Side-chain replacements in a nanobody against a PIN domain protein

The target was a putative nucleic acid-binding protein from Hyphomicrobiales that contains a PIN domain.

Target sequence: MKVLADTSIWIDHFRRTDGRLAGLLDHGDIVIHPFVIGELLLGRVSKASDMLDELNLLPKATIASNSEVLEFIVKRKLSGLGIGCVDAHLLASTMLTVEATIWTRDKRLLAAARSLKLAADIQ

Starting nanobody, numbered sequentially along the chain: EVQLLESGGGLVQPGGSLRLSCAASGRTKRIIFMAWFRQAPGKERELVSEINRALNASYADSVKGRFTISRDNSKNTLYLQMNSLKPEDTAVYYCNADSMDSPSDADYWGQGTLVTVSS

Here is the predicted structure of the unmutated complex.
């Protein structure tokens, strides 16, 4: 089972190493989304090029296009749940990625992921 | 386009078992959900079970504990194991696929396979 960790998981890991994320990385079970990379880079005060190079070595999620995500929001009734556009891209791309779930600490994204039966079983 | 082909229907006695299969072909890599629907004579088509690419499934209350949906992502094949069959399970069973690249109101459907549960 592959796991897409959202930006919140990565930020917490950079502050203090998360043994669960480290274990998933060692087993090659983490996939990454370009928008998560972008959010992490925008929060970086230095060495952004090194971070980009390191994150680009990770397996990539299957990416939903902008138009696919717009249709996904409508067909899966994601409106009014308090999630952002980046969150919708992460959910749609996780849905497309073979045998993948999403891991997040954001309550609203977690609830949306659970409604899709897409939330990772990680505490 | 996606093509869906059901098989495995037939006549079975109450308490018996059947396994339905649905082979998906065509542009299958964008399929996000697959499902079984059924339609009994004189009734509306109803959702029986659905499963996503993470292999997480849901079931209609009327079939919980008796039916098991499964999906082989490498073979693009959907299955429905039906146990403890009852006469009220008699219906045409349809395979359905929801693709990320299809409009919100355009799913793919198979031709259906008949299941008859009778003495």
């Amino acid at each position: 089972m592959k796991v897409l960790a959202d930006t919140s998981i990565w930020i917490d890991h950079f502050r203090r190493t998360d043994g669960r994320l480290a274990g998933l990385l060692d087993h090659g079970d983490i996939v990454i989304h370009p928008f998560v990379i972008g959010e992490l880079l925008l929060g970086r005060v230095s060495k952004a090029s090194d971070m980009l190079d390191e994150l680009n070595l990770l397996p990539k999620a299957t990416i939903a296009s902008n138009s696919e995500v717009l249709e996904f929001i409508v067909k899966r009734k994601l409106s009014g749940l308090g999630i952002g556009c980046v969150d919708a891209h992460l959910l749609a791309s996780t849905m497309l990625t073979v045998e993948a779930t999403i891991w997040t600490r954001d309550k609203r994204l977690l609830a949306a992921a659970r409604s899709l039966k897409l939330a990772a079983d990680i505490q | 386009e996606v093509q869906l082909l059901e098989s495995g229907g037939g006549l079975v006695q109450p308490g018996g078992s059947l396994r339905l299969s649905c082979a998906a072909s065509g542009r299958t890599k964008r399929i996000i959900f697959m499902a079984w629907f059924r339609q009994a004579p004189g009734k509306e088509r109803e959702l029986v079970s659905e499963i996503n690419r993470a292999l997480n499934a849901s079931y209609a209350d009327s079939v919980k504990g008796r039916f098991t949906i499964s999906r082989d992502n490498s073979k693009n094949t959907l299955y429905l194991q039906m146990n403890s069959l009852k006469p009220e399970d008699t219906a045409v069973y349809y395979c359905n696929a929801d693709s990320m690249d299809s409009p919100s109101d355009a799913d793919y459907w198979g031709q259906g396979t008949l299941v008859t549960v009778s003495s």

None of these nanobodies was made or assayed, so all structures and effects on binding are predictions.

1. The first variant combined R30M in CDR1, S58E in CDR2 and S104N in CDR3, and was predicted to bind much more weakly than the starting nanobody. Originally, R30 formed a salt bridge with target E68, hydrogen-bonded to the backbone of target I63 and rested against target L96. S58 lay against target K117, and S104 contacted target E71 and K75. The variant could not be placed reliably, so no single replacement could be blamed. The starting design remained the current lead.

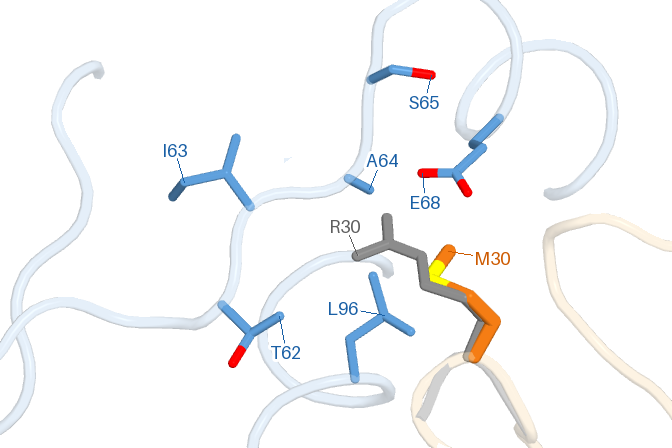
R30M laid onto the earlier design's pose near target I63, E68 and L96, with the old side chain in gray, the new one in orange and target residues in blue. The close-ups each come from a single predicted structure, whose polar contacts are dashed; only those that persist from model to model count as bonds in the text.

2. With N56R in CDR2, predicted affinity rose. The asparagine had leaned on target K117 and hydrogen-bonded to its backbone. Arginine kept those contacts and also bonded to the backbone of target A119, probably because its longer side chain carried hydrogen-bond donors farther along this loop. This variant became the current lead.

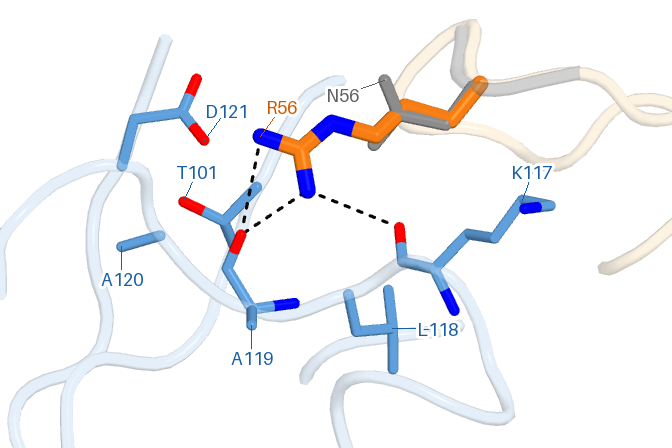
N56R beside target K117, A119 and D121.

3. F33I in CDR1, R53L in CDR2 and S104G in CDR3 together raised predicted affinity. L53 kept the arginine's contact with target L96 and its backbone hydrogen bond to target E99, and added target V98, a suitable nonpolar partner for leucine. I33 largely withdrew from target R76 and M95, as did G104 from target E71 and K75, while binder D107 gained a salt bridge to that lysine. The contributions could not be separated here, and all three replacements entered the current lead.

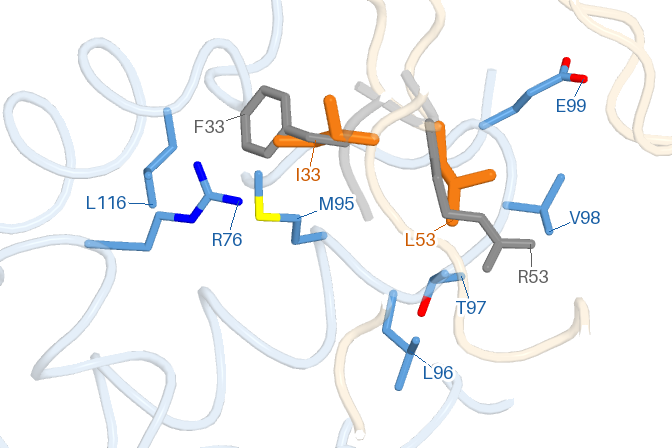
R53L and F33I with target R76, M95, L96, V98 and E99.

4. The CDR1 replacement I32E was predicted to bind much more weakly. Isoleucine had sat against target M95 and L96, and glutamate retained only the former. Binder R30 and R56 also lost hydrogen bonds to the target backbone. A likely cause was the cost of drawing a carboxylate out of water onto a nonpolar surface.

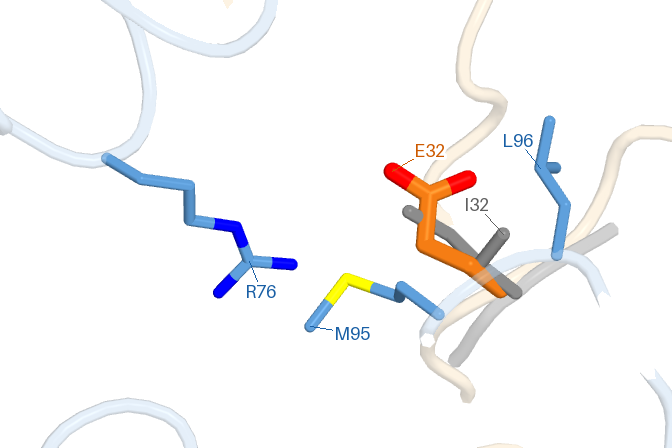
I32E near target R76, M95 and L96.

5. At the same position, I32F lowered predicted affinity. Phenylalanine also kept target M95 and lost target L96, while binder R30 parted from target L96 and binder L53 from target V98. Hydrophobicity alone seemed insufficient: the flat ring probably fitted less well than the compact, branched isoleucine.

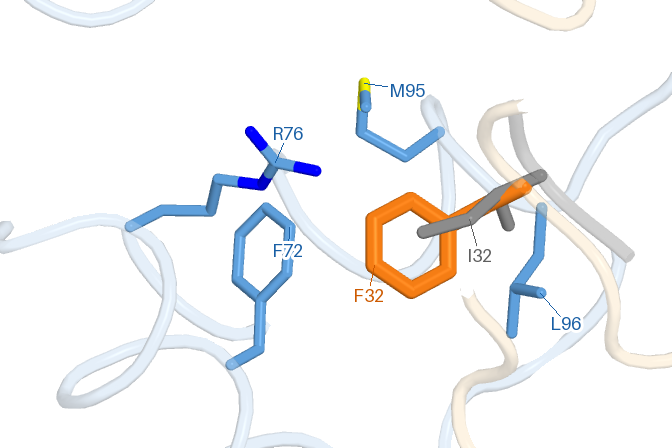
I32F among target F72, R76, M95 and L96.

6. After R30Y in CDR1, predicted affinity fell sharply. No dependable binding arrangement emerged, leaving the tyrosine's contacts unknown. A neutral ring could not have reproduced the arginine's salt bridge with target E68, which offered a plausible explanation.

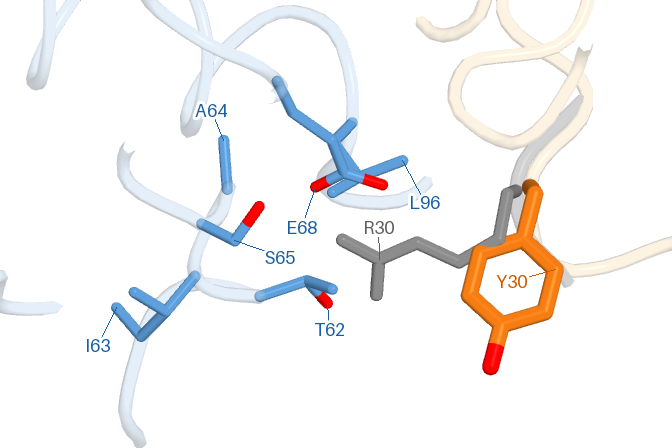
R30Y laid onto the earlier design's pose, near target I63, E68 and L96.

7. A variant with D98Y, G104W and D105W, all in CDR3, was predicted to bind far more weakly. D98 had formed salt bridges with target K75 and R76, whereas tyrosine found no consistent partner. W104 only grazed target E71. W105 spread over target E71, F72 and K75, much more surface than the aspartate had reached. That added packing apparently could not offset the losses, which included the salt bridge from binder D107 to target K75.

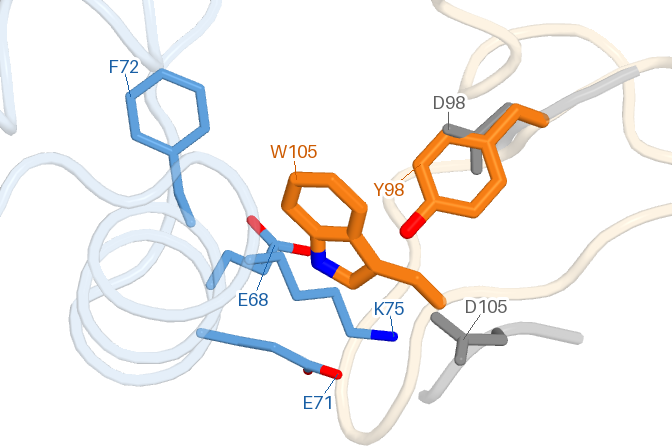
D105W and D98Y near target E71, F72 and K75, with the old binder laid onto the new pose.

8. On its own, D98N caused a steep fall in predicted affinity. The salt bridges to target K75 and R76 gave way to marginal contact, the nanobody shifted, and binder R30 and D107 lost interactions too. Asparagine has nearly the shape of aspartate without the charge, so this comparison pointed to the negative charge as the useful feature.

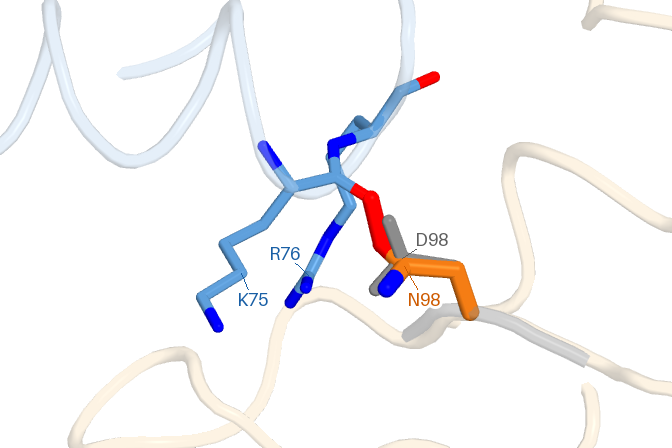
D98N beside target K75 and R76, with the old binder laid onto the new pose.

9. When L53W in CDR2 was joined by M100W and D105N in CDR3, predicted affinity dropped substantially. L53 had lain against target L96 and V98, M100 had nestled among target E68, F72, A92 and L96, and D105 had only brushed target K75. The new complex was too uncertain to interpret. Either tryptophan may have been too bulky for its site, but neither was tried alone.

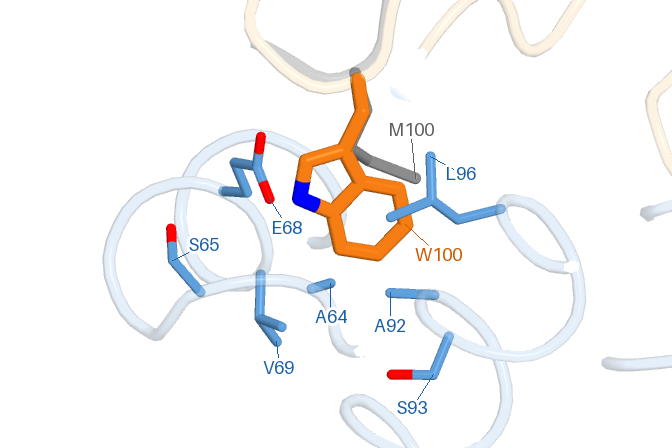
M100W laid onto the earlier design's pose, among target E68, A92 and L96.

10. The I33Y variant, altered in CDR1, was predicted to bind much more weakly. Isoleucine had made only glancing contact with target R76 and M95, and the variant had no reliable placement. The contacts did not explain so large an effect, although a bulky ring with a polar hydroxyl may have been hard to accommodate.

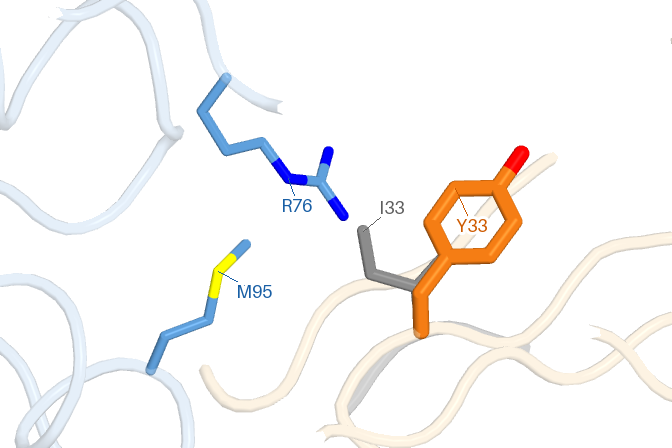
I33Y laid onto the earlier design's pose, beside target R76 and M95.

11. Combining R56N in CDR2 with D98Y and D101S in CDR3 lowered predicted affinity. N56 gave up the hydrogen bond to target A119, along with a salt bridge to target D121 that R56 made in the current lead. Y98 rested on target K75 without the aspartate's salt bridges. S101 removed a negative charge from beside target E68, so the net result may have concealed opposing effects.

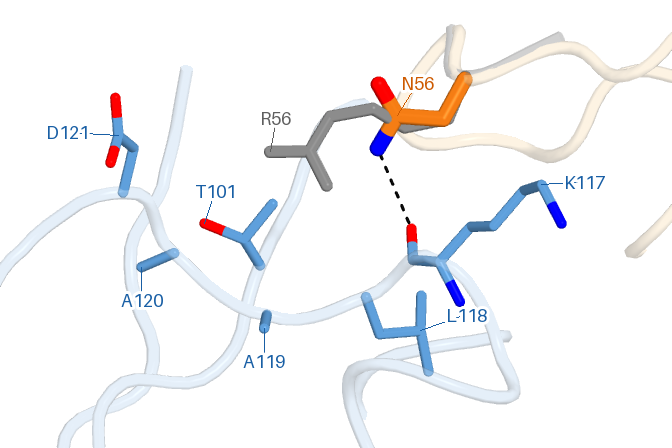
R56N with target K117, A119 and D121.

12. R30M, now made alone in CDR1, sent predicted affinity far down. As in variant 1, the nanobody could not be positioned with confidence, and this replacement was therefore sufficient for a large loss. Methionine is long and flexible like arginine, but could supply neither the charge for target E68 nor a side-chain donor for the backbone of target I63.

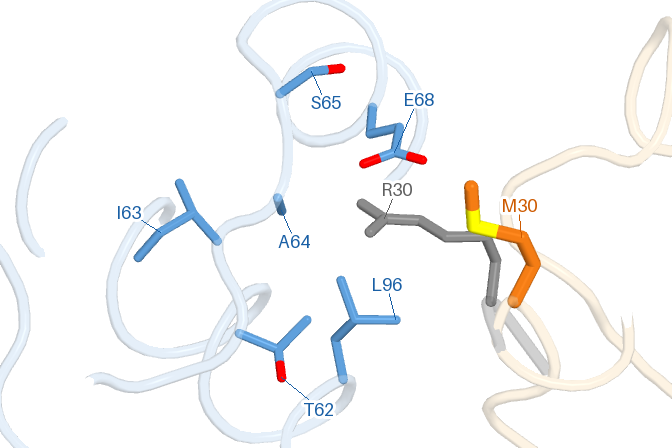
R30M laid onto the earlier design's pose, with target I63, E68 and L96.

13. With only D101S in CDR3, the nanobody was predicted to bind more tightly. The aspartate had sat close to target E68, placing like charges together, whereas serine just skimmed target E68 and E71. Relief of repulsion was the likeliest reason for the gain, which came despite the loss of the salt bridge between binder D107 and target K75. The accompanying replacements in variant 11 had apparently masked this benefit. D101S was carried into the current lead.

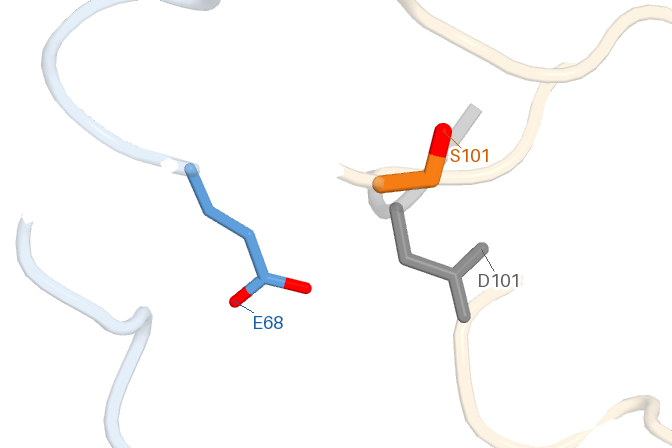
D101S next to target E68.

14. R56K in CDR2 reduced predicted affinity. Lysine still lay against target K117, but lost the hydrogen bonds to the backbone of target K117 and A119 and the salt bridge to target D121. A new hydrogen bond from binder S101 to target E68 did not make up the difference. Positive charge alone seemed inadequate here, probably because arginine's broad guanidinium group can engage several acceptors at once.

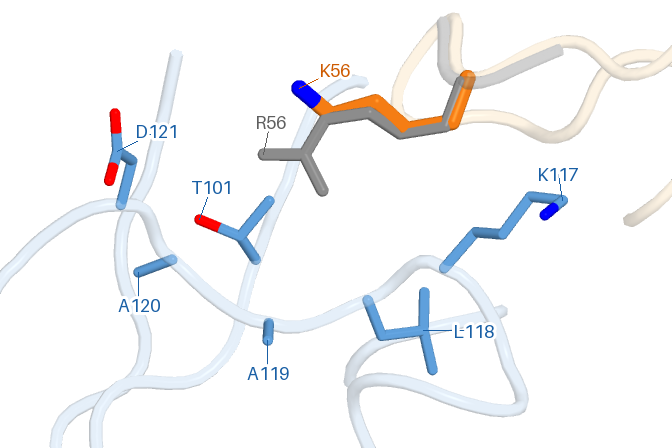
R56K alongside target K117, A119 and D121.

15. Restoring the original CDR1 residue through I33F gave a variant predicted to bind more weakly. Phenylalanine pressed against target R76 and M95, whereas isoleucine had scarcely reached the former, so the amount of contact did not explain the result. Together with I33Y, this suggested that an aromatic ring suited the position poorly and that F33I had contributed in variant 3.

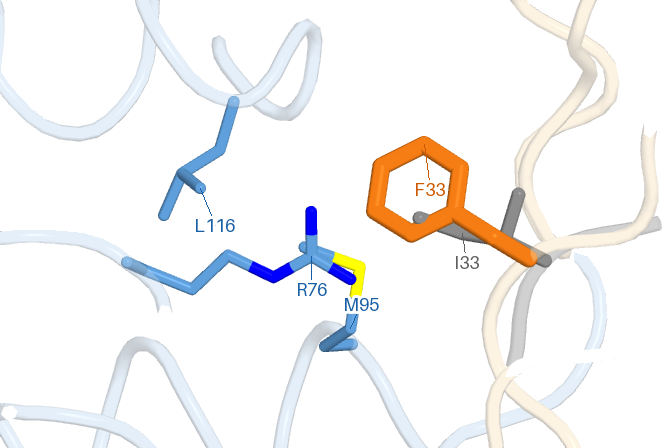
I33F near target R76, M95 and L116.

16. For R56N in CDR2 with D98I and A106I in CDR3, predicted affinity fell. N56 retained target K117 but lost target A119 and D121, and I98 forfeited the salt bridges to target K75 and R76. Binder position 106 made no lasting contact with either side chain. The lost polar interactions were the probable cause, though the contacts did not show why the fall was smaller than for D98N alone.

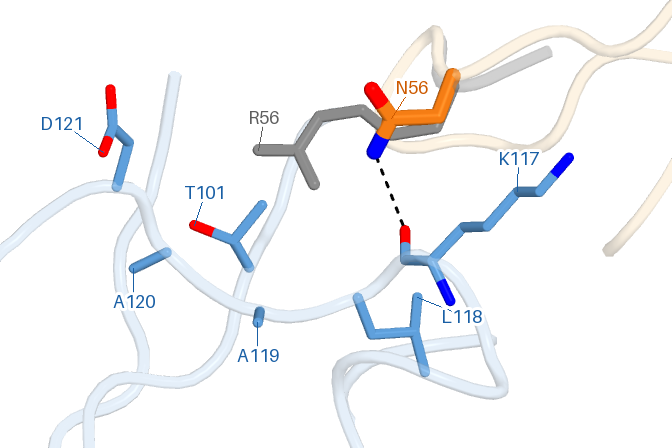
R56N near target K117, L118, A119 and D121.

17. The nanobody carrying R30N in CDR1 was predicted to bind far more weakly. In the current lead, arginine paired with target E68 and lay along target L96, and the short, neutral asparagine hardly reached either. With methionine and tyrosine also disfavored, the position appeared to need both reach and positive charge.

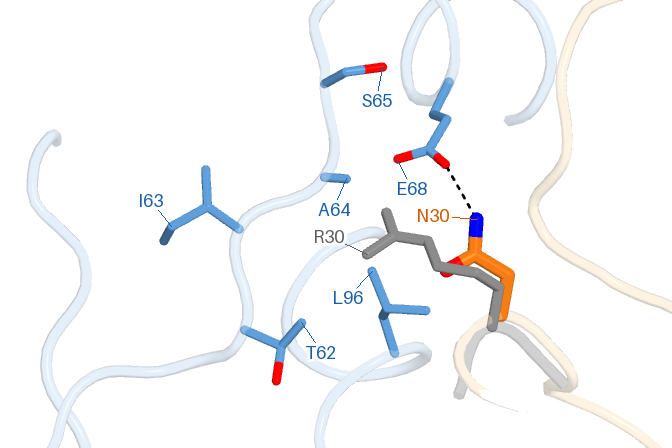
R30N beside target I63, E68 and L96.

18. I32W in CDR1, made with N52M and L53S in CDR2, lowered predicted affinity greatly. I32 had contacted target M95 and L96, N52 had hydrogen-bonded to the backbone of target L116 and K117, and L53 had covered target L96 and V98. No trustworthy complex emerged for the variant. Crowding by tryptophan, lost hydrogen bonding with methionine and reduced packing by serine were all plausible, but could not be told apart.

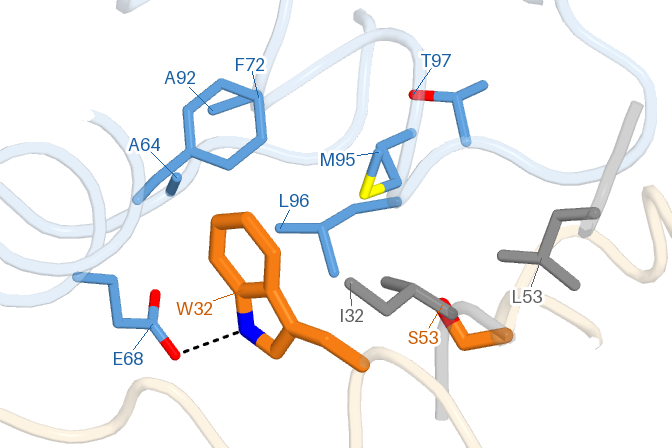
I32W and L53S with target F72, A92, M95 and L96.

The best design overall was variant 13, which carried F33I, R53L, N56R, D101S and S104G. It was predicted to bind much more tightly than the starting nanobody, and its interface was modelled with confidence.

Final nanobody sequence: EVQLLESGGGLVQPGGSLRLSCAASGRTKRIIIMAWFRQAPGKERELVSEINLALRASYADSVKGRFTISRDNSKNTLYLQMNSLKPEDTAVYYCNADSMSSPGDADYWGQGTLVTVSS

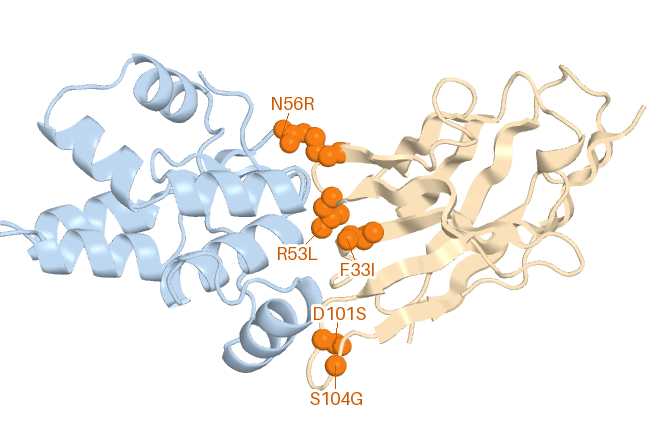
The whole final complex, with the target in pale blue, the binder in pale orange and the side chains that differ from the start as orange spheres.

Against this target, the predictions favored well-placed charges on the binder: R30 facing target E68, D98 facing target K75 and R76, and R56 reaching target D121 and the backbone of target K117 and A119. Every variant that gave up one of these lost predicted affinity, even with lysine at position 56.

Around the target's nonpolar patch of F72, A92, M95, L96 and V98, the favored binder residues were medium-sized and hydrophobic: I32, L53 and M100. Binder N52 added hydrogen bonds to the target backbone. Positions 52, 53 and 100 were changed only in combinations, as was 104, so their preferences remained less certain.

The predictions also favored isoleucine at binder position 33 and a neutral serine at 101. They argued against an acid next to target E68, a carboxylate at binder position 32, and aromatic rings at 32 or 33, even where a ring made more contact.